# Designing an antibody Fv against the flagellar secretion chaperone FliS

The target was the bacterial flagellar secretion chaperone FliS: MKDGYTAYQTANIDTADQGKLILIAYDVAIKHCRLALEIFADRTKAEERTKHLFKVQDAVAELMGALRLDVGDIAKNLYRLYEYMNWRLVNAGIKQKPEHVQEVLGYLTDLRGAWKDAVESIKAQKKVSMDNGQPASIAVSG

The starting Fv, numbered sequentially along each chain, was: VH: QVQLVQSGAEVKKPGSSVKVSCKASGYTSDTKIIHWVRQAPGQGLEWMGWIIAKFDLAQYNEKFKGRVTITADKSTSTAYMELSSLRSEDTAVYYCARRDYGTFYWGQGTTVTVSS VL: DIQMTQSPSSLSASVGDRVTITCKASQNISDFLAWYQQKPGKAPKSLISSASYLHSGVPSRFSGSGSGTDFTLTISSLQPEDFATYFCQQLYSKPKTFGQGTKVEIK

A model of the two together, with the target as the first chain:
């Protein structure tokens, strides 16, 4: 269990800067999910909706590209989830299903909290390490 | 509309374990996120963790580290929360909540009483 | 952990009153805040997500506002069915903490 909790951290970030980039990608994806949903039913804004969905897919692709798939099952499972999210976004555009965008937004929201916690834990460990000369360690659980 | 049905009330002794089930009635998918939240008598709500069964992803509140396990059976669309080494302060109503379209649909709650 | 502090802990109000409940986060949570209503013996019910998004089926007399650390739930004209306990929850960081609740009672 303890190894499972730290696997998110091990799979994806070693530093607070890496974690910040992940959080930026999440925030971009969340923003554009919300923007697409606001105009989803407006047929006069179909091109604008498509641009927003494309930005979500781009942000998810950045998250997929940042995964370290050789370090454990969590990274592979996240990759599978991100692939599923992109598939849902494509289907949302083709089948005009806003509920697929809502589903993706839900995943992004719930996963984002874990990444934020991981980033804050790395900052706290580095602060303690600098104050006391102790090696920084990642005590974040997933 | 999907309904979440939880297992019945349980009375447990300190030091034992409890496993609460949460099953979606009707059609559902193992891709939905299931959260677990508890509420001690007369108290506020406390988030315990979540699971996405299809992708074998879960997260836990660190407060319960080592004592809580959240699992799911994909074939029965049932999520489980097991809390071990029970203490009297674990007496609470335990809720599952499924995230759907940006909101949560809640189970009816399962009362767990821990008493000697 | 991010602490969520609600004010007031309880209040008494009459049908038709405008009711305001506040929720303060111990750090910036952007707009990652939800509001819930809970009646005795019942599961919570989602009212608002993302600080201000009113869910389908929730009466328009409910509204939410705020960003950063300070958030408000407003009931513009209190109805008999609105006497309940209200909770906020932050979704910004794990653990996803709740406020202690605000009980709205009949005056």
């Amino acid at each position: 269990m303890k190894d499972g909790y730290t696997a998110y951290q091990t799979a994806n970030i070693d530093t607070a800067d890496q974690g910040k980039l992940i959080l930026i990608a999440y925030d971009v994806a969340i923003k554009h999910c919300r923007l697409a949903l606001e105009i989803f039913a407006d047929r006069t804004k179909a091109e604008e909706r498509t641009k927003h969905l494309f930005k979500v897919q781009d942000a998810v692709a950045e998250l997929m590209g940042a995964l370290r798939l050789d370090v454990g099952d969590i990274a592979k499972n996240l990759y599978r989830l991100y692939e599923y999210m992109n598939w849902r976004l494509v289907n949302a555009g083709i089948k005009q299903k806003p509920e697929h965008v809502q589903e993706v937004l839900g995943y992004l929201t719930d996963l984002r909290g874990a990444w934020k916690d991981a980033v804050e834990s790395i900052k706290a460990q580095k602060k303690v390490s600098m104050d006391n000369g102790q090696p920084a360690s990642i005590a974040v659980s997933g | 509309q999907v309904q979440l049905v939880q297992s019945g009330a349980e009375v447990k002794k300190p030091g034992s374990s409890v496993k609460v089930s949460c099953k979606a009635s009707g059609y559902t998918s193992d891709t939905k996120i299931i959260h677990w939240v508890r509420q001690a008598p007369g108290q506020g709500l406390e988030w315990m963790g979540w699971i996405i069964a299809k992708f074998d992803l879960a997260q836990y509140n660190e407060k319960f580290k080592g004592r809580v396990t959240i699992t799911a059976d994909k074939s029965t669309s049932t999520a489980y929360m097991e809390l071990s080494s029970l203490r009297s302060e674990d007496t609470a109503v335990y809720y599952c909540a499924r995230r759907d379209y940006g909101t949560f649909y809640w189970g009816q709650g399962t009362t767990v009483t821990v008493s000697s | 952990d991010i602490q969520m502090t609600q004010s007031p802990s309880s209040l008494s109000a009459s049908v038709g009153d405008r009711v305001t409940i506040t929720c303060k986060a111990s750090q910036n949570i952007s707009d990652f805040l939800a509001w819930y209503q809970q009646k005795p013996g019942k599961a919570p019910k989602s009212l608002i997500s993302s600080a201000s998004y009113l869910h389908s089926g929730v009466p328009s007399r409910f509204s939410g506002s705020g960003s950063g650390t300070d958030f408000t739930l407003t009931i513009s004209s209190l109805q008999p069915e609105d006497f309940a306990t209200y909770f906020c929850q932050q979704l910004y960081s794990k653990p996803k903490t709740f406020g202690q609740g605000t009980k709205v009672e009949i005056k």

Nothing was tested at the bench; all structures and effects on binding were computed.

## CDR-H3 and the H2–L3 surface

The heavy Y101W mutant was predicted to be a worse binder than the starting design and was dropped. Tyrosine and tryptophan both lay against target E99, so the larger ring found no new partner, and the contacts left the decline unexplained.

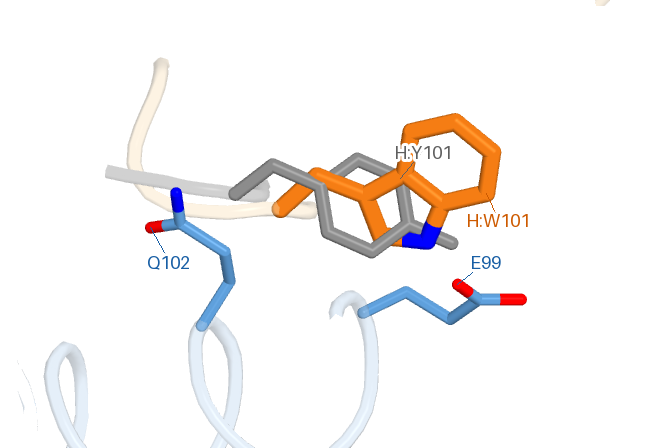
Heavy Y101W near target E99 and Q102, with the old side chain gray, the new one orange and target residues blue. Each close-up shows one of several predicted models, with close polar atoms joined by dashes; the text counts only contacts that most of the models share.

With heavy Q59F and light K94Q, the Fv was expected to bind more tightly, and this mutant became the current lead. Heavy Q59 had touched target Y8 and A114, whereas F59 met L111 and A114, a nonpolar patch suited to a phenyl ring. Light Q94 gave up the lysine's salt bridge to target D117, but kept the backbone hydrogen bond to G113 and rested against G113, A114 and D117. This comparison could not divide the credit.

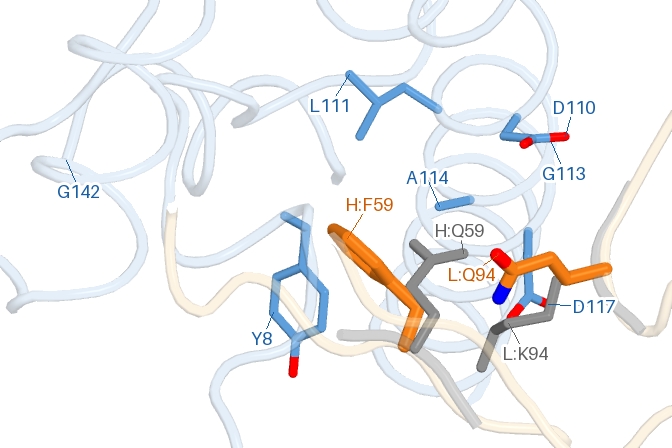
Heavy Q59F and light K94Q near target L111, G113, A114 and D117.

Heavy G102E seemed to help binding in the model and was carried into the current lead. Glycine had made no lasting contact, while glutamate reached target L105. Its methylene groups may have covered exposed leucine surface.

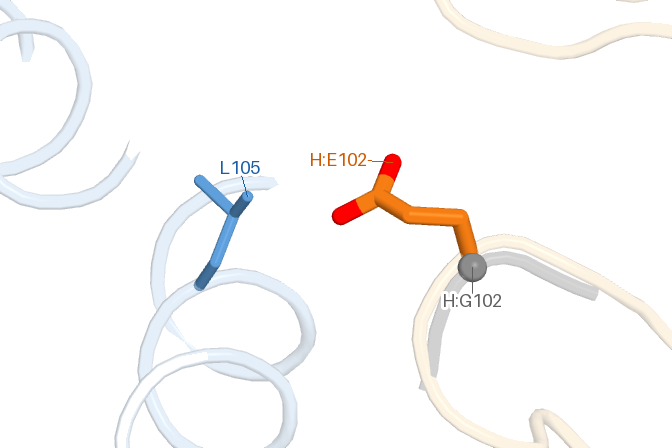
Heavy G102E beside target L105.

## CDR-H2 and its neighbors

Placed in the current lead, the reversion heavy F59Q shifted predicted binding unfavorably. Glutamine touched target Y5 and A114 but lost L111. Elsewhere, heavy E102 gained a salt bridge to target R34, while heavy D56 lost one to R80. This single replacement supported a contribution from F59 itself, probably through covering L111.

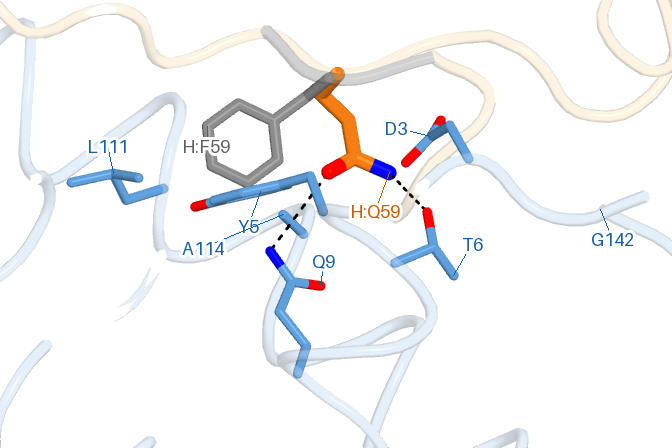
Heavy F59Q near target Y5, L111 and A114.

The heavy D56M mutant was a poorer predicted binder than the current lead and was discarded. Aspartate had formed a backbone hydrogen bond with target N77 and a salt bridge with R80; methionine only grazed N77. The backbone hydrogen bond between heavy K54 and target R80 also disappeared, suggesting that the acid helped position this loop.

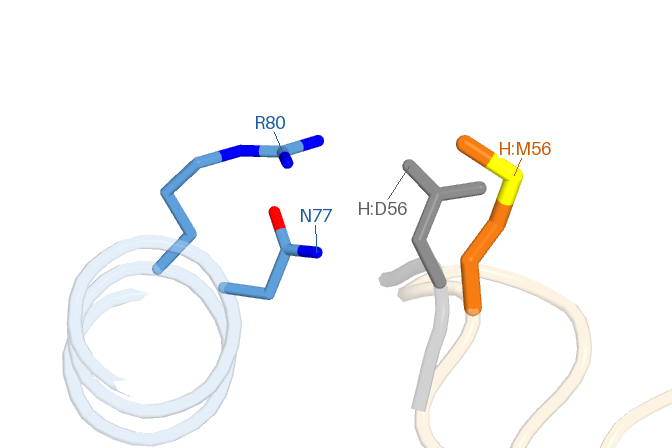
Heavy D56M near target N77 and R80.

## Around target D110 and Y107

After heavy R99S, binding was expected to loosen, so arginine stayed. It had lain against target G106 and paired with D110, whereas the short, neutral serine made no persistent contact. The salt bridge from heavy D56 to target R80 was lost too. Both reach and charge probably mattered here.

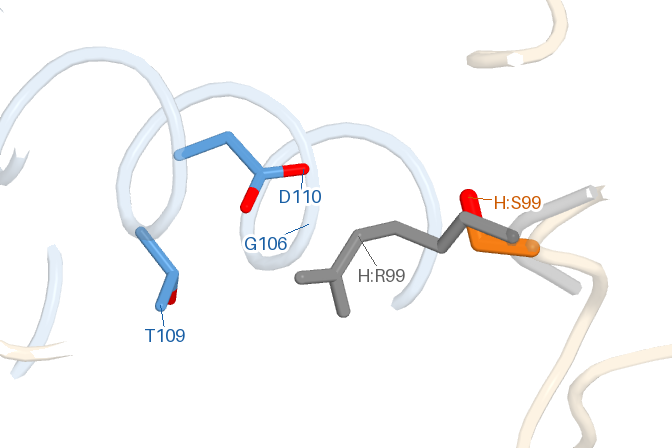
Heavy R99S near target G106, T109 and D110.

Heavy T31S with heavy F55P appeared to hurt modelled binding severely and was rejected. S31 lost the threonine's backbone hydrogen bond to target Y107. P55 still touched target N77 and L81, but lacked the phenylalanine's backbone hydrogen bond to N77 and its contacts with R80 and Y84. Heavy K54 and D56 also lost their bonds to target R80. Proline has no backbone NH and may have distorted the loop, although neither replacement was tried alone.

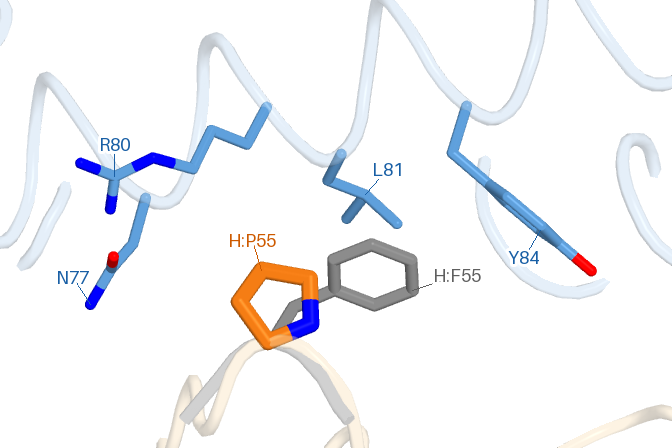
Heavy F55P near target N77, R80, L81 and Y84.

Light K96P left predicted binding about where it was and was not adopted. Lysine had formed a salt bridge with target D110, and proline made no stable contact. Heavy H35 and R99 also engaged that aspartate, which may have made the lysine dispensable.

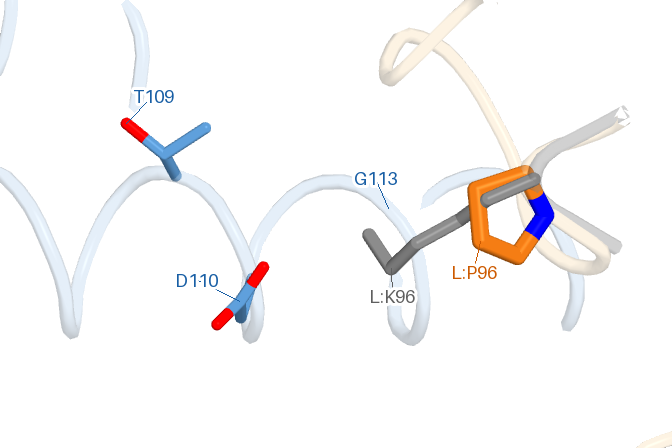
Light K96P near target T109, D110 and G113.

## Aromatic and aliphatic contacts

The mutant combining heavy F55Y and heavy F59T was computed to bind less well than the current lead, which was retained. Y55 preserved the contacts with target N77, R80 and L81 but lost Y84, while T59 kept A114 and lost L111. The bonds from heavy K54 and D56 to target R80 vanished, and light Q94 exchanged its hydrogen bond to target G113 for one to A114. Reduced nonpolar coverage at either site could have contributed.

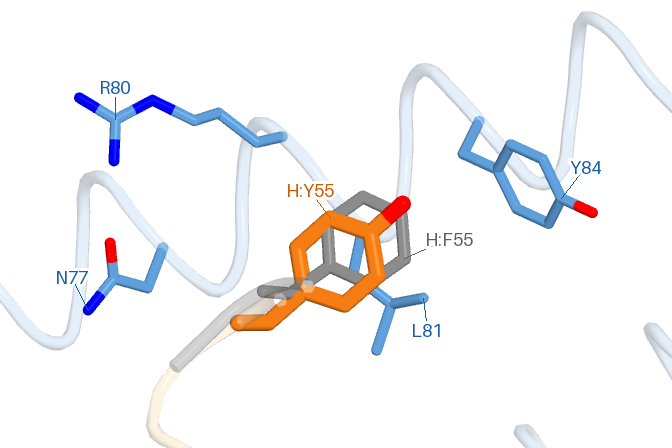
Heavy F55Y near target N77, R80, L81 and Y84.

After heavy Y101F and light Y92V, the Fv was predicted to bind far more loosely, and the pair was dropped. Heavy F101 kept target Q102 but traded E99 for L37. Light Y92 had lain against target R112 and K116, with a backbone hydrogen bond to R112; valine merely brushed them. Heavy K54 and D56 again lost their bonds to target R80. Removing a broad ring from those long basic side chains was a plausible, though unisolated, cause.

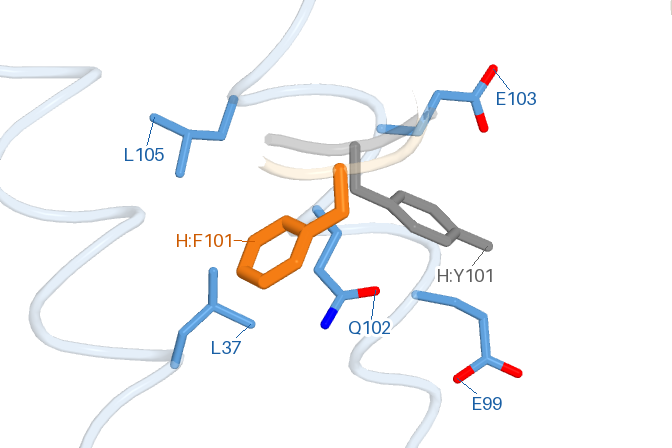
Heavy Y101F near target L37, E99 and Q102.

Heavy I33V with heavy D56T seemed to impair binding in the model and was set aside. Valine, a carbon shorter than isoleucine, retained target Y107 but no longer reached D110. T56 lost the salt bridge to target R80 and scarcely met N77, and heavy K54 lost its hydrogen bond to R80. This echoed D56M, though the valine's share remained unknown.

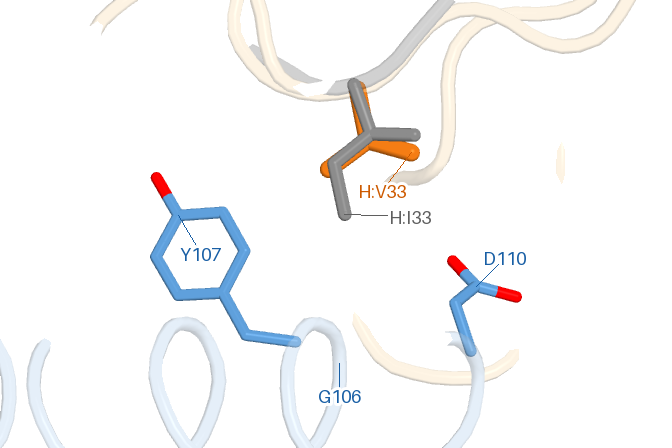
Heavy I33V near target G106, Y107 and D110.

## CDR-H1, CDR-H2 and CDR-L1

Heavy T31R, introduced into the current lead, produced no clear shift in predicted binding and was not kept. Arginine preserved the backbone hydrogen bond to target Y107, added a hydrogen bond and packing with Y84, and formed a salt bridge with E103. It also approached target R88, whose like charge may have offset those gains.

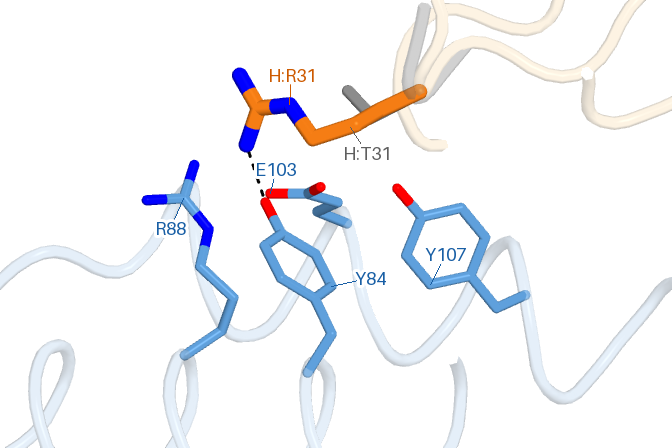
Heavy T31R near target Y84, R88, E103 and Y107.

The mutant bearing heavy F55W and heavy F59I was a weaker predicted binder than the current lead and went no further. Tryptophan kept the phenylalanine's partners and added target Y107, but heavy K54 and D56 lost their bonds to target R80. I59 touched target A114 without reaching L111. Like glutamine and threonine before it, isoleucine missed that leucine, suggesting that nonpolar character alone was insufficient.

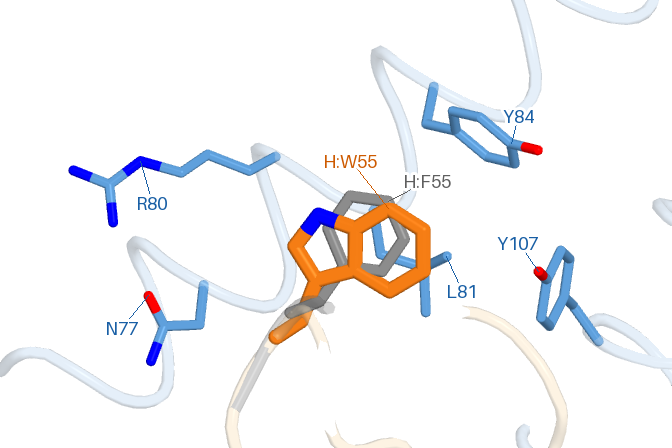
Heavy F55W near target R80, L81, Y84 and Y107.

After light F32Y, the Fv was expected to bind much as before, and phenylalanine was retained. Both rings contacted target I30, T109 and R112, and the hydroxyl added a hydrogen bond to D27. That bond may only have repaid the cost of displacing water.

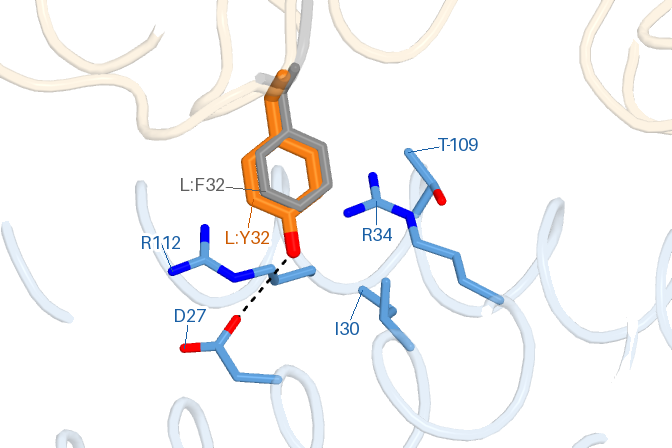
Light F32Y near target D27, I30, T109 and R112.

Heavy L57D with light F32V appeared highly damaging to modelled binding and was rejected. Heavy L57 had nestled against target N77, L78 and L81, and light F32 against I30, T109 and R112. The mutant could not be placed reliably on the target, so its contacts were unknown. A charge beside leucines, the loss of a ring, or both could have been responsible.

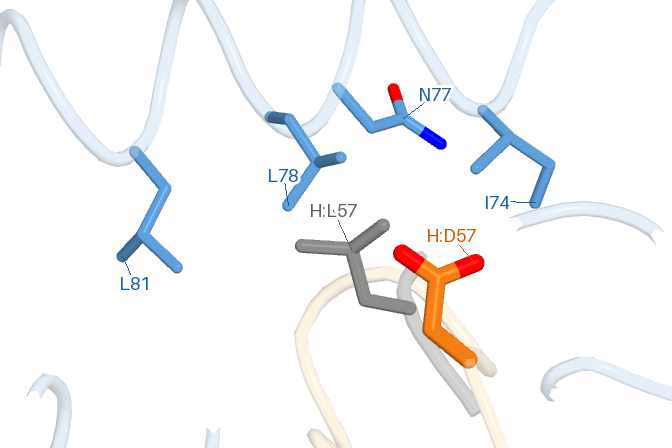
Heavy L57D near target I74, N77, L78 and L81.

## CDR-H3 and CDR-L3

Together, heavy Y101M and light Y92F moved predicted binding in an unfavorable direction and were not adopted. Methionine kept target Q102 but lost E99. Light F92 still lay against target R112 and K116, yet lacked the backbone hydrogen bond to R112. The decline was smaller than with Y101F and Y92V, consistent with a useful ring at light 92, although heavy 101 also differed.

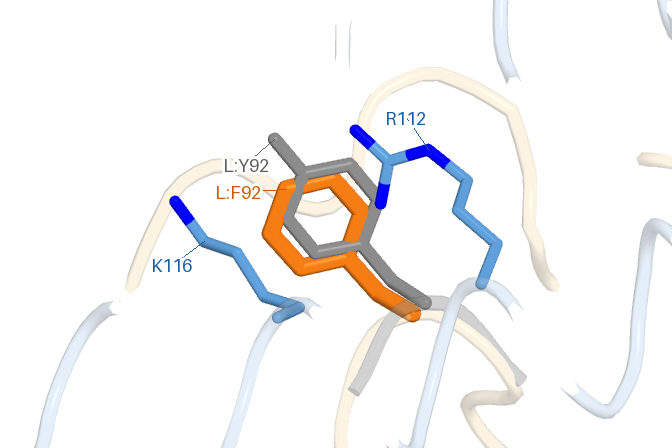
Light Y92F near target R112 and K116.

The light S93F mutant was computed to be a worse binder than the current lead and was discarded. Serine and phenylalanine both touched target K116, but neighboring contacts shifted. Light S50 lost its hydrogen bond to target R34, light Q94 lost contact with D117, and light Y92 bonded to R112 differently. The bulky ring may have nudged the light chain out of position.

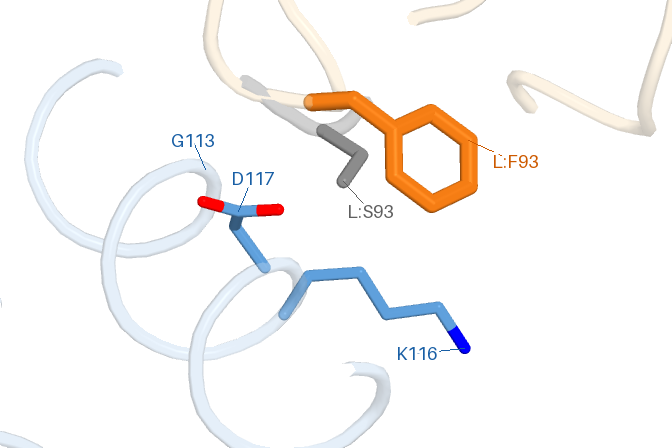
Light S93F near target G113, K116 and D117.

## What the predictions favored on FliS

The best design carried heavy Q59F, heavy G102E and light K94Q. It was predicted to bind far better than the starting Fv, with a confidently modelled interface.

Its sequence was: VH: QVQLVQSGAEVKKPGSSVKVSCKASGYTSDTKIIHWVRQAPGQGLEWMGWIIAKFDLAFYNEKFKGRVTITADKSTSTAYMELSSLRSEDTAVYYCARRDYETFYWGQGTTVTVSS VL: DIQMTQSPSSLSASVGDRVTITCKASQNISDFLAWYQQKPGKAPKSLISSASYLHSGVPSRFSGSGSGTDFTLTISSLQPEDFATYFCQQLYSQPKTFGQGTKVEIK

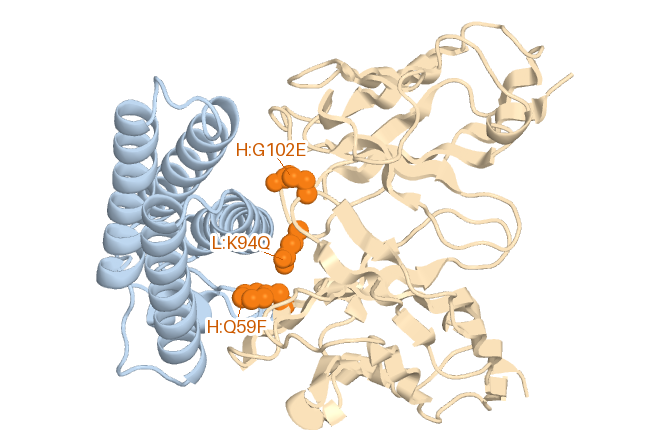
The final complex, with the target pale blue, the binder pale orange and side chains that differ from the start shown as orange spheres.

The predictions favored phenylalanine at heavy 59 over target L111 and A114, and a side chain at heavy 102 that reached L105, as glutamate did. They favored complementary charges at heavy D56 for target R80 and heavy R99 for target D110. In contrast, the salt bridges from light 94 and 96 appeared expendable.

The rest of the modelled interface relied on nonpolar and aromatic surfaces: heavy I33 against target Y107, heavy F55 and L57 around L81, light F32 over I30, and light Y92 along R112 and K116. Evidence for keeping these came mostly from paired replacements. Tyrosine remained the preferred residue at heavy 101.

The predictions argued against added bulk at heavy 101 or light 93, removing the charge at heavy 56 or 99, and combinations that shrank the aromatic contacts or put proline or a buried acid into CDR-H2. Extra polar bonds at heavy 31 and light 32 brought no clear predicted gain.